Student: The target is a secreted protein from Nonomuraea: MQTTWRRIQAGAAAVGAAAAITFGVPAEAQAAVGWLHFSGHDSVLDPPKGCHRMWAPEMTVVNNTDATVSFYGDVECFTNATAIIHSGKQGPVRKLTQSYLVWR

The starting nanobody, numbered sequentially along its chain, is: QVQLVESGGALVQPGGSLRLSCAASGFTIRNADGRWYRQAPGKEREWVAGMLSLEGFISYEDSVKGRFTISRDDARNTVYLQMNSLKPEDTAVYYCNVGTRGTYWGQGTQVTVSS

Tutor: All structures and binding changes here are computed rather than measured, with each variant judged by a prediction model's score for its interface.

Student: The first trial is G34P, in the binder's CDR1. What happens?

Tutor: It is predicted to be harmful. G34 has no consistent contact with the target, yet with proline the model cannot place the binder reliably. Proline restricts the backbone, which might disturb the neighbouring D33 and R35 and their hydrogen bonds to the target, but no lost contact at 34 explains the result. The starting sequence remains the working design.

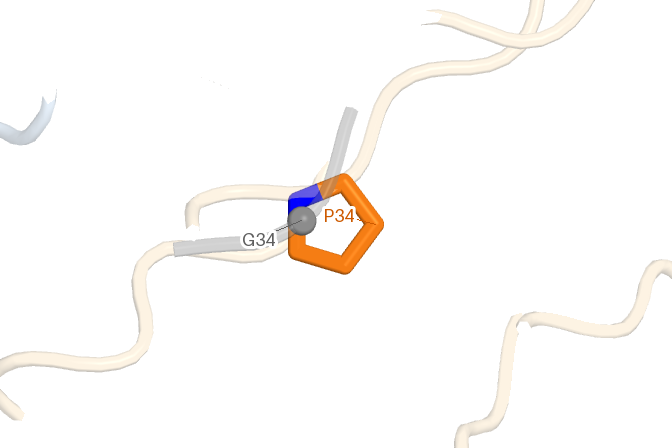
G34P, with no target residue near enough to draw; close-ups show old side chains in gray, new ones in orange and target residues in blue. Throughout, dashed lines are the polar contacts of just the one model drawn; only those that persist from model to model count as bonds in the text.

Student: What about L54D+F57I+G99L?

Tutor: That variant is far inferior by the score, and its placement is uncertain. In CDR2, L54 lies against the target's A83 and I84, while F57 covers its T68, I84, H86 and W103. G99, in CDR3, only grazes the target's F78 and N80. Putting a charge against nonpolar residues and removing an aromatic ring could both be costly, but the three edits cannot be separated.

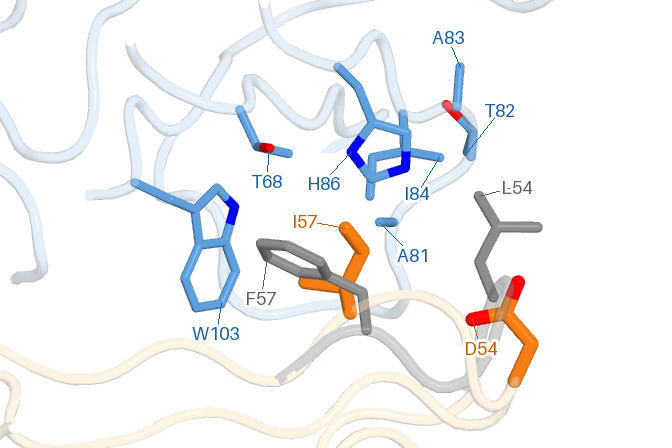
F57I and L54D overlaid on the earlier pose, near target T68, A83, I84, H86 and W103.

Student: And F57S by itself?

Tutor: It is predicted to bind much more weakly, and no dependable complex emerges. Serine is small and polar, so it probably cannot replace a ring that spans four target residues, including the aromatic H86 and W103. As a single edit, this shows directly that the position matters to the prediction.

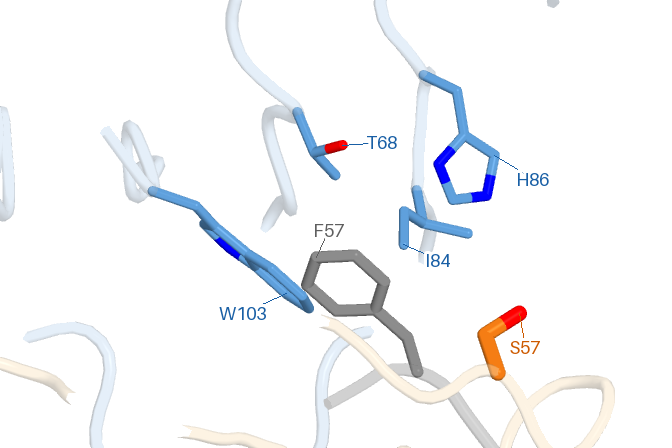
F57S beside target T68, I84, H86 and W103.

Student: How does A32H+F57V+G102S fare?

Tutor: It is predicted to be very harmful, again leaving the binding arrangement unresolved. The binder's A32 only brushes target N80, and its G102 only brushes target F78. F57V is the natural suspect, since valine is nonpolar but lacks the ring's reach and flat face, though the other edits may contribute.

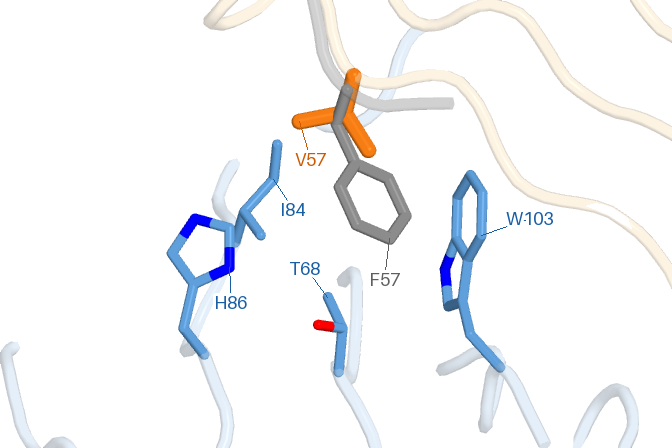
F57V with target T68, I84, H86 and W103.

Student: Suppose the combination is F57V+G99A+R101G.

Tutor: By the score it is far inferior, with no trustworthy pose. The binder's G99 makes only glancing contact and R101 makes none consistently, so the main contacts at stake are again those of F57. That fits a need for the ring, but says little about either CDR3 edit alone.

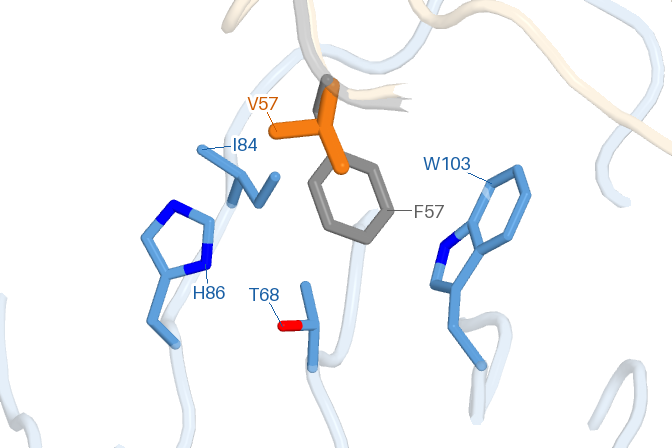
F57V superimposed on the earlier pose, among target T68, I84, H86 and W103.

Student: What does R35V+F57R+T103R do?

Tutor: Predicted binding is much weaker, and the model settles on no clear placement. The binder's R35 hydrogen-bonds to the backbone of target F78 and T79 and rests against F78. Valine's side chain cannot make those bonds. Meanwhile, arginine brings a charge to the patch F57 covered, and another replaces the binder's T103, which just skims target F78. Any of these could contribute.

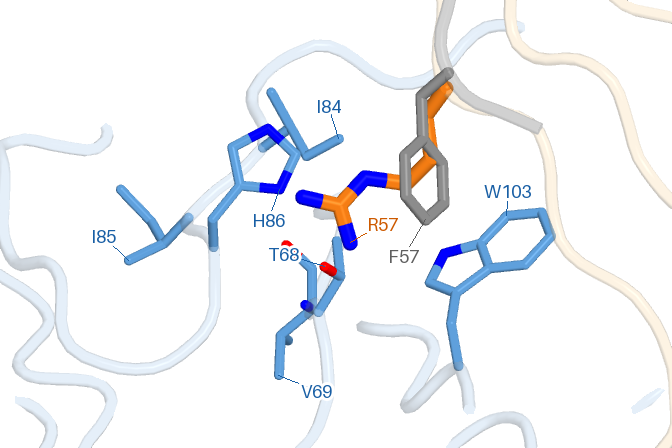
F57R overlaid on the earlier pose, near target T68, I84, H86 and W103.

Student: What comes of L52R, in CDR2?

Tutor: This edit is predicted to be very harmful. L52 nestles against the target's A81 and W103, and the arginine variant has no reliable pose. The likely reason is that a long, charged side chain fits poorly where leucine meets a methyl group and an aromatic ring.

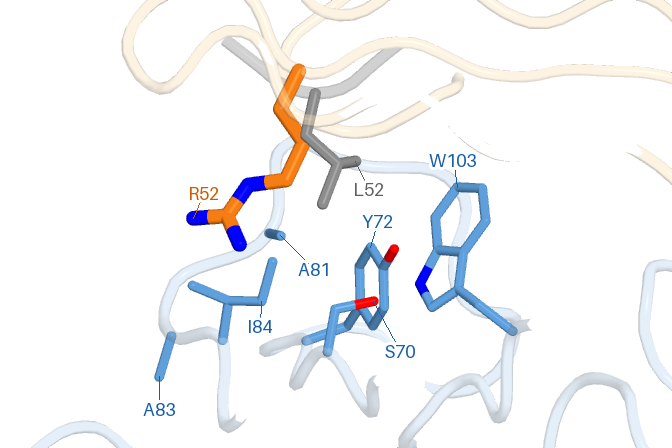
L52R placed on the earlier pose, with target S70, Y72, A81, I84 and W103.

Student: And G99A alone?

Tutor: It is predicted to bind more tightly. Where glycine hardly reached the target's F78 and N80, alanine sits against its T79. The binder shifts, and its D33 gives up a backbone hydrogen bond to target N80. The added methyl group may fill a small gap or steady CDR3 enough to outweigh that loss. G99A joins the working design.

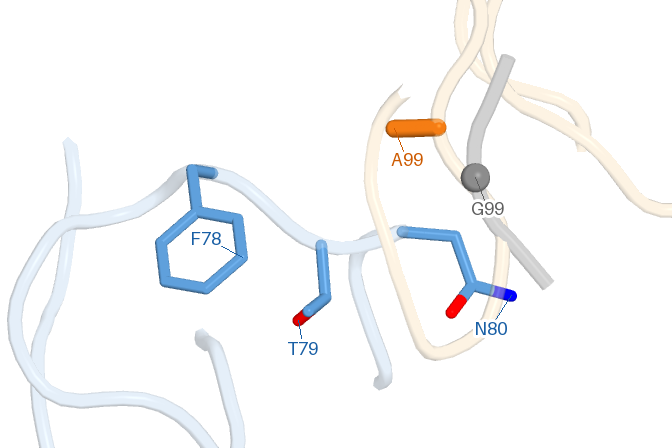
G99A next to target F78, T79 and N80.

Student: What is the effect of E55D, in CDR2?

Tutor: It is superior by the score. E55 lay against target I84 and hydrogen-bonded to target H86, and the shorter aspartate keeps only the hydrogen bond. The pose moves too: the binder's L52 trades target A81 for I84, F57 loses touch with I84, and S59 gains a hydrogen bond to the backbone of target R104. Perhaps holding H86 on a shorter tether lets the loop seat better. E55D is carried forward.

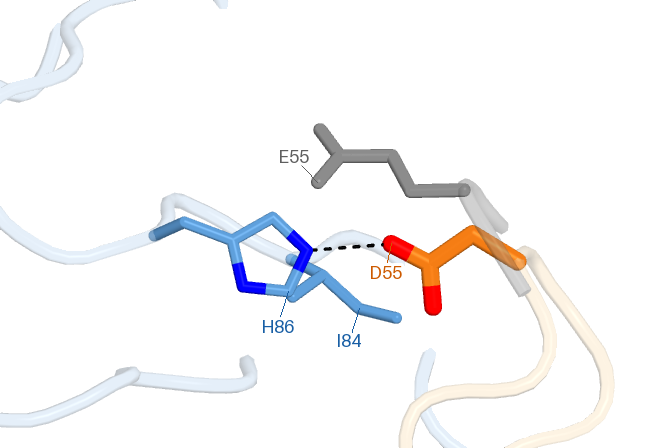
E55D alongside target I84 and H86.

Student: How about R101S+G102R+T103S, all in CDR3?

Tutor: Together they are predicted to be helpful. Binder positions 101 and 102 stay at the fringe, with 101 grazing target T79 and N80 and 102 grazing T79. S103 keeps threonine's contact with target F78 and adds a hydrogen bond to its backbone. That bond may help, but no edit is tested alone here. All three enter the working design.

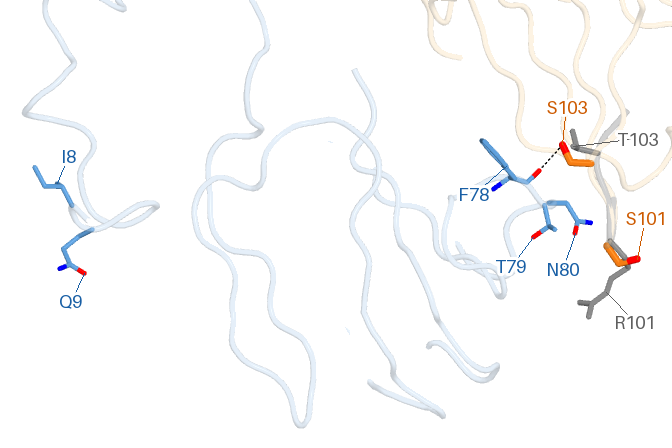
T103S and R101S near target F78, T79 and N80.

Student: What happens with G50N, in CDR2?

Tutor: The variant is predicted to bind more weakly. Asparagine presses against target W103, which glycine scarcely reached, and the binder's L52 regains target A81. However, the binder's W47 loses its contact with target R104, and S59 loses its hydrogen bond there. The polar amide may be a poor partner for the ring, with the gains too small to cover the losses. The edit is dropped.

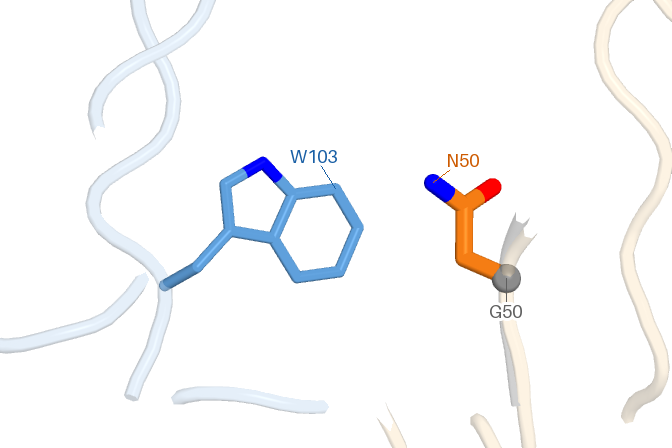
G50N beside target W103, with the old binder overlaid on the new pose.

Student: And G50K+S59N+A99E?

Tutor: That set is predicted to be very harmful, and no credible pose is found. Lysine puts a long, charged chain at a position next to target W103. Asparagine replaces S59, which touches that ring and bonds to target R104, and glutamate replaces the methyl group resting on target T79. Crowding or buried charge is plausible, though the cause cannot be assigned to one edit.

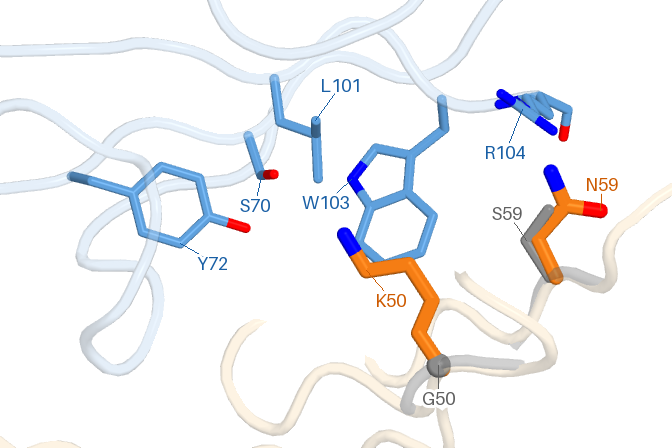
G50K and S59N laid over the earlier pose, near target S70, Y72, W103 and R104.

Student: Where does F57S+S59H+A99L land?

Tutor: It is far inferior to the working design by the score, with its position on the target undetermined. F57S removes the ring lying on target T68, H86 and W103, and it was already damaging alone in the starting design. The bulkier residues at binder positions 59 and 99 do not rescue it, and their own effects remain unknown.

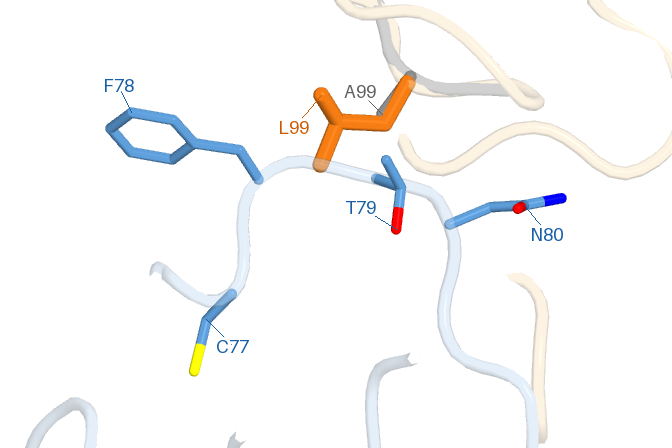
A99L set on the earlier pose, beside target C77, F78, T79 and N80.

Student: What about G34P+G50T+S103T?

Tutor: This combination is predicted to bind more tightly. T50 now rests on target W103, while P34, like glycine, makes no lasting contact. Restoring the binder's T103 keeps the contact with target F78 but gives up the hydrogen bond. Elsewhere, the binder's L52 picks up target A81, its W105 meets target A18, and S59 loses its bond to target R104.

Threonine's methyl group may suit the tryptophan ring better than asparagine's amide did, though no edit can take sole credit. G34P was unfavorable alone in the starting design, so either its effect depends on context or the other edits outweigh it. All three are kept.

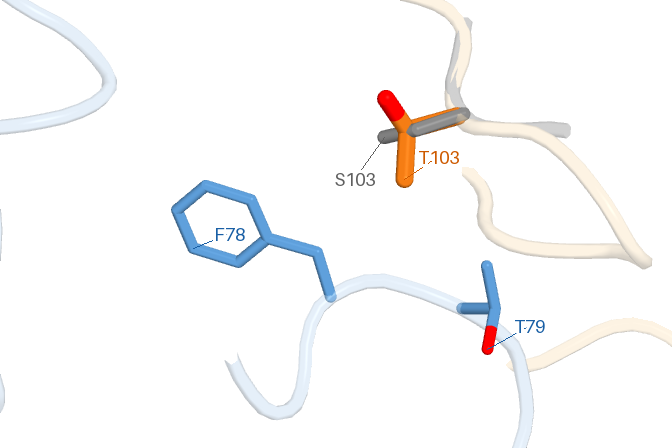
S103T near target F78 and T79, with the old binder overlaid on the new pose.

Student: How does R35G+L52I+F57Y turn out?

Tutor: It is predicted to bind far more weakly, and the complex is left uncertain. Glycine removes the side chain with which R35 bonds to the backbone of target F78 and T79. Isoleucine reshapes the binder's contact with target A81, I84 and W103, and tyrosine adds a hydroxyl to the ring at 57. Losing R35 might be enough, so this does not rule out the two milder edits.

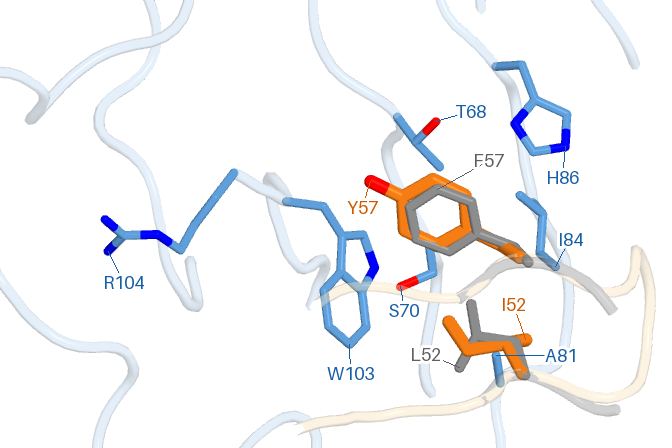
L52I and F57Y overlaid on the earlier pose, among target T68, A81, I84, H86 and W103.

Student: And R35L+L54P+D55G?

Tutor: The score makes it far inferior, without a convincing pose. Leucine cannot supply R35's hydrogen bonds, and glycine cannot supply D55's bond to target H86. Proline replaces L54, which lies along target A81 through I84, and may also distort CDR2. Three contact points change at once, so their shares are unknown. The working design stays as it is.

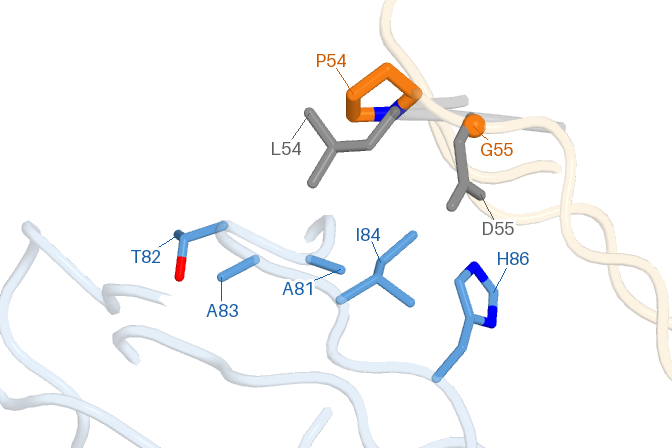
L54P and D55G superimposed on the earlier pose, with target A81, T82, A83, I84 and H86.

Student: Which design is best overall?

Tutor: The one from trial 14, carrying G34P+G50T+E55D+G99A+R101S+G102R relative to the start. It is predicted to bind much more tightly than the starting design, and its interface is modelled with confidence.

Its sequence is: QVQLVESGGALVQPGGSLRLSCAASGFTIRNADPRWYRQAPGKEREWVATMLSLDGFISYEDSVKGRFTISRDDARNTVYLQMNSLKPEDTAVYYCNVATSRTYWGQGTQVTVSS

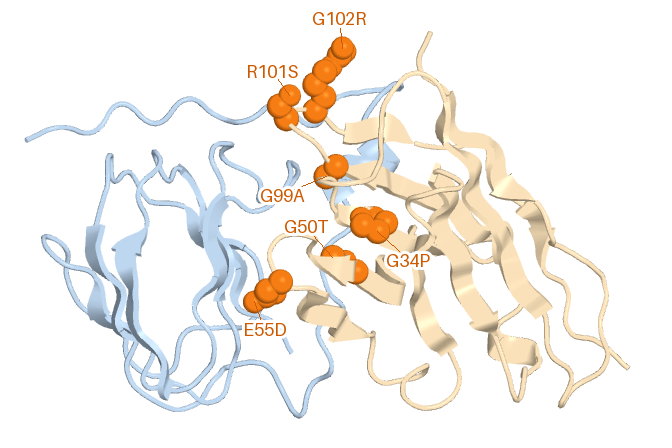
The final complex, with the target pale blue, the binder pale orange and side chains that differ from the start as orange spheres.

Student: So what does this target want from a binder?

Tutor: The predictions favor mostly nonpolar cover for the target's W103 and its A81 to I84 stretch. The binder's F57 and L52 have the clearest support, joined by L54, W47, T50 and S59. Around that patch, they favor a short acid at binder position 55 for target H86, and the best design retains a salt bridge from its D62 to target R104.

Along the target's F78 to A81 stretch, the favored design offers hydrogen bonds to the backbone from R35 and D33, and to N80 from N31 and T100. A small alanine at binder position 99 suits target T79, and the binder's T103 rests on F78.

The predictions argue against serine at 57, arginine at 52 and asparagine at 50. Every other replacement of F57, and every replacement of R35 or L54, also fares badly, but only in combinations, so keeping those residues is the cautious choice.